Student: The target is an SRPBCC domain-containing protein from Streptomyces microflavus: MPTGLTRDAGWEIGASRTIHRSPQAVWEFITGPEGAALWLSAEGPLPKEKGAPYRTADGTRGEIRSYHPGDRVRLTHGTSTVQVTVTPGSSEGRAVLRFHQERLASAEEREERRTYWKGVLDRVEAELA

The starting antibody Fv is: VH: DVKLVESGGGLVKPGGSLKLSCAASGFKSKFSSQSWVRQTPEKRLEWVAIINIFVGETYYSDSVKGRFTISRDNAKNTLYLQMSSLKSEDTAMYYCTRQPAMGLAAVYFDYWGQGTSVTVSS VL: DIQMTQSPASLSASVGETVTITCRASGNGNGFFAWYQQKQGKSPQLLVYNKNIRADGVPSRFSGSGSGTQYSLKINSLQPEDFGSYYCQHLYNGRSTFGGGTKLEIK

Where does it sit?

Tutor: Binder residues are marked HC (heavy chain) or LC (light chain) and numbered sequentially along each chain; unmarked residues are the target's. The site spans loops bearing Glu43, Ala57 and Asp58, a strand bearing His77, and helices bearing Leu38, Glu112, Tyr116 and Arg123. All structures and binding effects here are computed estimates, not measurements. Each candidate is compared with the parent sequence, the best design so far.

Student: Is the candidate with HC Leu104Pro, LC Ile53Trp and LC Asn93Ser a downgrade?

Tutor: No, a predicted upgrade, and it becomes the parent sequence. In CDR-H3, HC Pro104 trades Leu38 contacts for packing on Tyr116 and Val120. In CDR-L2, the broader LC Trp53 keeps Arg123 and reaches Glu127. In CDR-L3, LC Ser93 swaps a hydrogen bond to Arg55 for another to Glu43. Their individual contributions are unresolved.

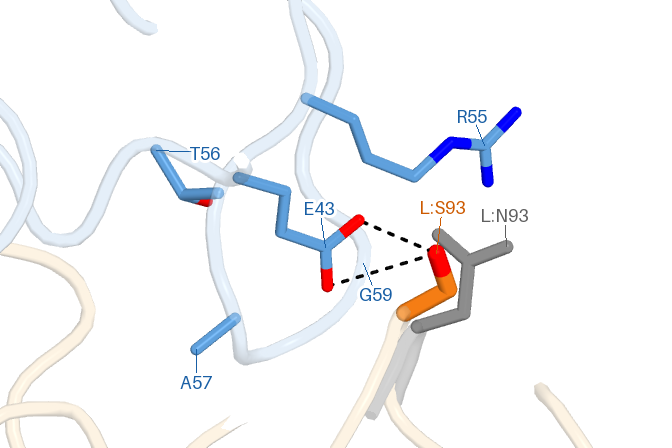
LC Asn93Ser near Glu43, Arg55 and Ala57, with the old side chain gray, the new orange and target residues blue. Dashes in these pictures mark polar contacts in a single prediction; the discussion ignores those that don't recur across predictions.

Student: How does binding fare with LC Phe32Leu, Leu91Phe and Ser93Arg?

Tutor: It is predicted to be greatly impaired, with no reliable pose. In the parent sequence all three positions touch Ala57, so resizing them together may spoil a close fit.

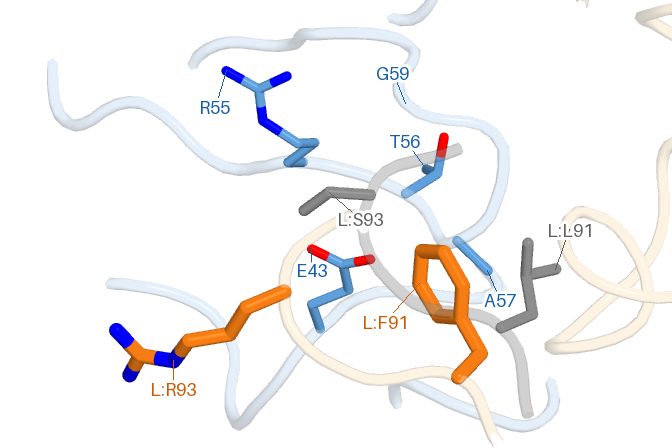
LC Ser93Arg and Leu91Phe overlaid on the parent pose near Glu43, Arg55 and Ala57.

Student: Do HC Gly103Leu and LC Tyr49Ile improve affinity?

Tutor: No, predicted affinity drops sharply, and the placement is uncertain. The HC Gly103 backbone hydrogen-bonds to Ser41 and Tyr116, perhaps leaving no room for leucine. Isoleucine also cannot replace the hydrogen bond from framework LC Tyr49 to Arg123.

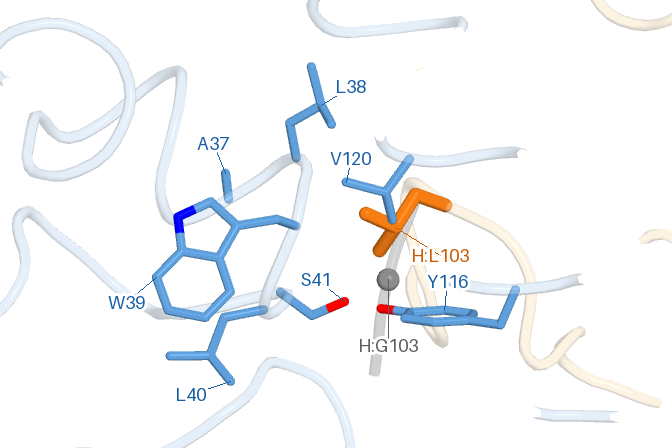
HC Gly103Leu near Leu38, Ser41 and Tyr116.

Student: Are LC Tyr49Trp and Gly94Trp a step down?

Tutor: Yes, a large predicted downgrade, without a dependable pose. The tyrosine hydroxyl is removed, and a bulky ring may crowd the backbone pairing between LC Gly94 and Ala57.

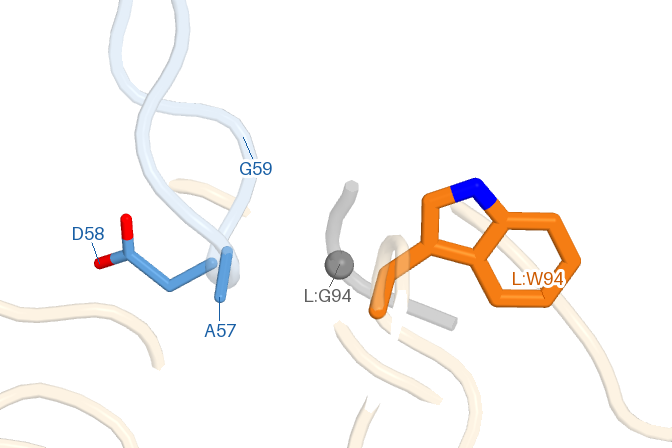
LC Gly94Trp beside Ala57, Asp58 and Gly59.

Student: Characterise HC Phe31Lys, Tyr59Thr and Ala101Tyr.

Tutor: Binding is predicted to weaken. In CDR-H1, HC Phe31 nestles among His77, Ser80, Leu104, Glu109 and Arg113, whereas lysine only grazes Glu109. HC Thr59 loses the tyrosine's hold on Gly59. HC Tyr101 packs against His77 and Arg113 and hydrogen-bonds to Gln101, apparently without compensating.

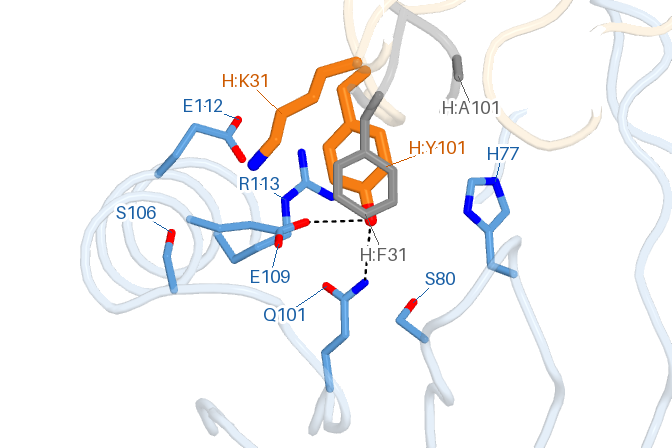
HC Phe31Lys and Ala101Tyr near His77, Gln101 and Arg113, with the parent binder overlaid on the candidate's pose.

Student: Does affinity rise with HC Ser29Asn and LC Ser93Arg?

Tutor: No, it is predicted to fall steeply. HC Asn29 loses serine's hydrogen bond to Glu112 and its contact with Glu109. LC Arg93 forms a salt bridge with Glu43 but approaches the likewise positive Arg55, which may offset that attraction.

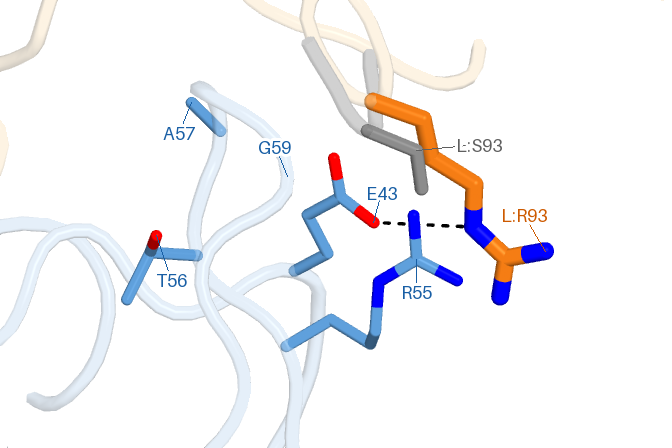
LC Ser93Arg near Glu43 and Arg55.

Student: Should HC Lys28Tyr, HC Gln99Asp and LC Gly94Pro count as a downgrade?

Tutor: Yes, a severe one in the prediction, which finds no convincing pose. HC position 28 loses its positive charge beside Glu112, and HC position 99 gains a negative one near Asp58. Proline lacks a backbone NH and could disturb LC Gly94's pairing with Ala57.

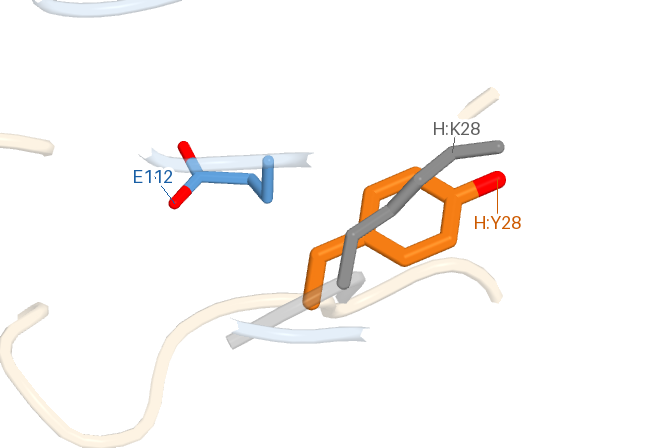
HC Lys28Tyr overlaid on the parent pose beside Glu112.

Student: What happens with HC Ser29Gln, HC Pro104Val and LC Ser93Asn?

Tutor: Predicted binding is much weaker. HC Gln29 makes no lasting contact, again suggesting that serine's short reach suits Glu112. HC Val104 returns to Leu38, leaving Tyr116 and Val120. LC Asn93 regains Arg55 but loses a hydrogen bond to Glu43 and the backbone pairing with Ala57.

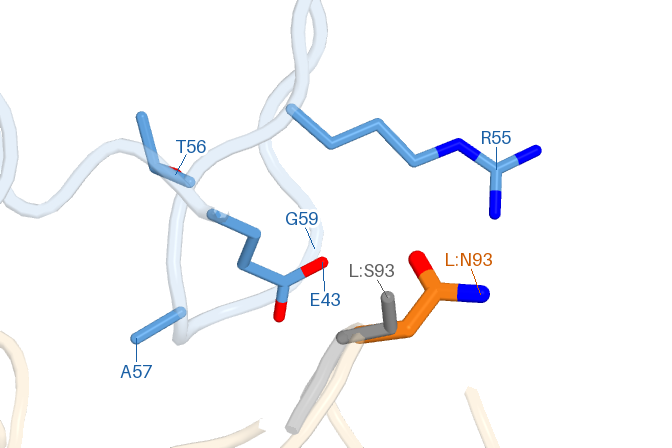
LC Ser93Asn near Glu43, Arg55 and Ala57.

Student: Do HC Phe31Asn, HC Ala101Ser and LC Ser93Gly strengthen binding?

Tutor: No, modelled affinity drops. HC Asn31 gives up the ring's broad packing and just brushes Glu109. LC Gly93 keeps the backbone bonds but has no hydroxyl for Glu43. These losses seem to outweigh HC Ser101's new hydrogen bond to Arg113.

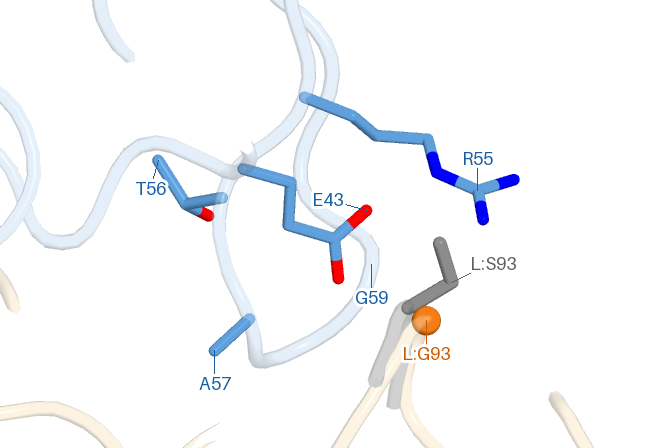
LC Ser93Gly near Glu43 and Ala57.

Student: Do HC Ser33Asp and Ile50Val fall below the parent sequence?

Tutor: Yes, far below, as predicted by the model. HC Ser33 hydrogen-bonds to Asp58, while aspartate puts two negative charges together, probably causing repulsion. In CDR-H2, the shorter HC Val50 loses isoleucine's packing on that same residue.

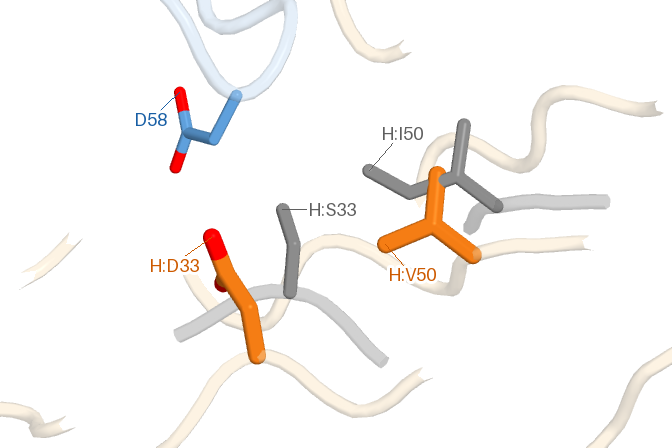
HC Ser33Asp and Ile50Val beside Asp58.

Student: Describe the effect of HC Val55Thr and LC Trp53Tyr.

Tutor: Binding is expected to suffer. Either residue at HC position 55 hardly meets Gly78. LC Tyr53 stays against Arg123 and exchanges packing on Glu127 for a hydrogen bond. Tryptophan's larger surface may serve better, but these small differences don't clearly explain the decline.

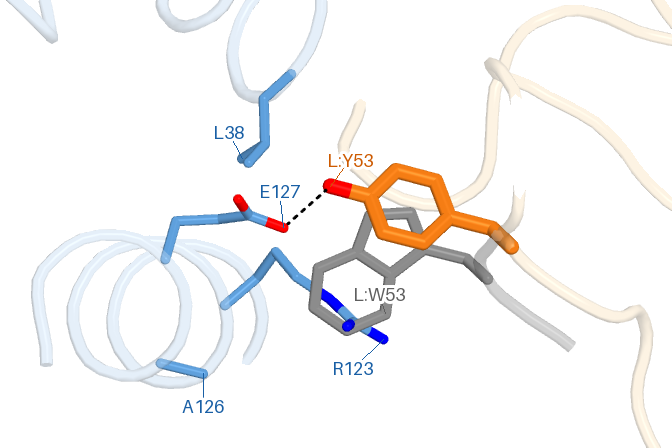
LC Trp53Tyr near Arg123 and Glu127.

Student: Is affinity higher with HC Met102Tyr and LC Trp53Phe?

Tutor: No, computed affinity is far lower. Flexible HC Met102 fits among Leu40, His77, Tyr116 and Trp117; the stiffer tyrosine keeps only His77 of these and adds Arg113. LC Phe53 retains both of tryptophan's partners, so the lost hydrophobic packing in CDR-H3 is the likelier cause.

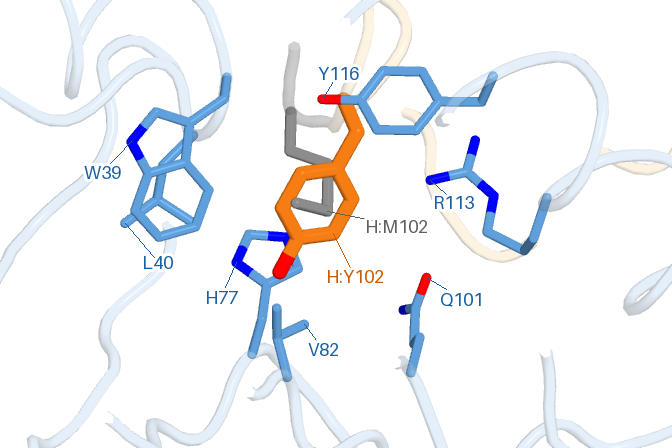
HC Met102Tyr near Leu40, His77, Arg113 and Tyr116.

Student: Are HC Lys28His and LC Gly94Thr a downgrade?

Tutor: Yes, a major predicted downgrade. HC His28 loses lysine's contact with Glu112. LC Thr94 preserves the Ala57 pairing and touches Asp58, but HC Tyr59 loses its hydrogen bond to Gly59. The added bulk may shift the surrounding fit.

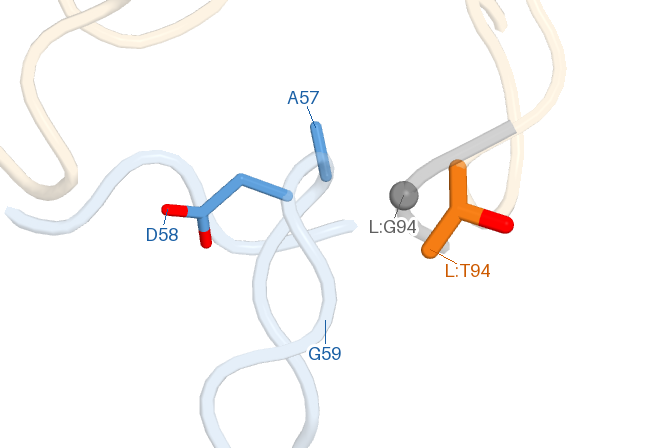
LC Gly94Thr beside Ala57, Asp58 and Gly59.

Student: How do HC Phe54Asp and Val107Pro affect binding?

Tutor: Predicted binding improves greatly, making this the parent sequence. In CDR-H2, phenylalanine simply rests on Gly78 and Thr79, whereas HC Asp54 hydrogen-bonds to both the side chain and backbone of Thr79. HC Lys30 gains bonds to Thr79 and the Arg103 backbone, although HC Pro104 leaves Tyr116 and Val120. HC Pro107 keeps valine's Ala57 contact and may stiffen CDR-H3. Either change could contribute.

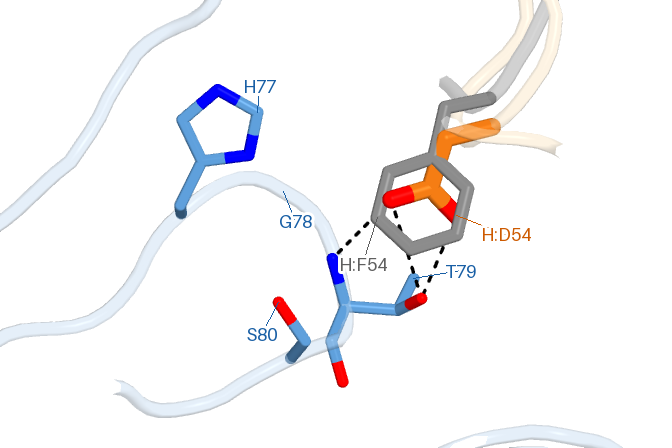
HC Phe54Asp near Gly78 and Thr79.

Student: Does affinity improve with HC Phe31Ala, HC Asn52Glu and LC Phe32Lys?

Tutor: No, a large drop is predicted. HC Ala31 loses the ring's extensive packing. HC Glu52 forfeits asparagine's hydrogen bonds to Asp58 and Thr60 and brings negative charge to an acidic loop. LC Lys32 bonds to the Ala37 backbone but loses contact with Glu43.

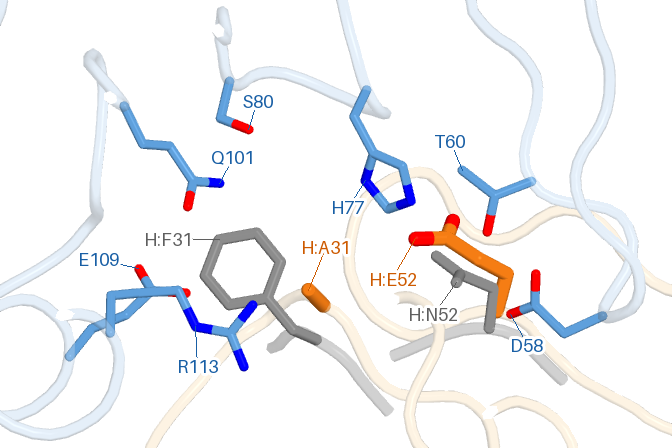
HC Phe31Ala and Asn52Glu near Asp58, Thr60, Glu109 and Arg113.

Student: Which design is best overall?

Tutor: The one carrying HC Phe54Asp, Leu104Pro and Val107Pro with LC Ile53Trp and Asn93Ser. It has a confidently modelled interface and is predicted to bind far better than the start: VH: DVKLVESGGGLVKPGGSLKLSCAASGFKSKFSSQSWVRQTPEKRLEWVAIINIDVGETYYSDSVKGRFTISRDNAKNTLYLQMSSLKSEDTAMYYCTRQPAMGPAAPYFDYWGQGTSVTVSS VL: DIQMTQSPASLSASVGETVTITCRASGNGNGFFAWYQQKQGKSPQLLVYNKNWRADGVPSRFSGSGSGTQYSLKINSLQPEDFGSYYCQHLYSGRSTFGGGTKLEIK

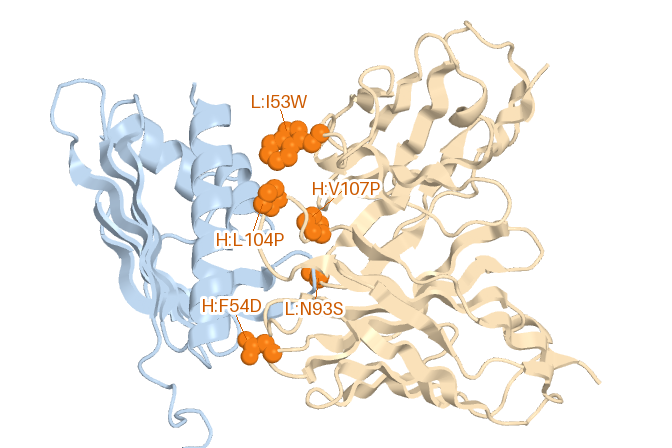
The final complex, with the target pale blue, the binder pale orange and side chains differing from the start as orange spheres.

Student: What does this target want from a binder?

Tutor: Changes come in groups, so individual preferences are inferences. The predictions favor broad packing from HC Phe31 near Arg113, flexible hydrophobic HC Met102 against Tyr116 and Trp117, and aromatic LC Phe32 and Trp53 by Ala57 and Arg123, respectively.

They favor short hydrogen-bonding side chains: HC Ser29 for Glu112, HC Ser33 and Asn52 for Asp58, HC Asp54 for Thr79, and LC Ser93 for Glu43. LC Tyr49 supplies a bond to Arg123, while prolines are compatible with HC positions 104 and 107.

They disfavor negative charge near Asp58, added bulk at HC Gly103 or LC Gly94, and trading well-fitted packing for an isolated hydrogen bond.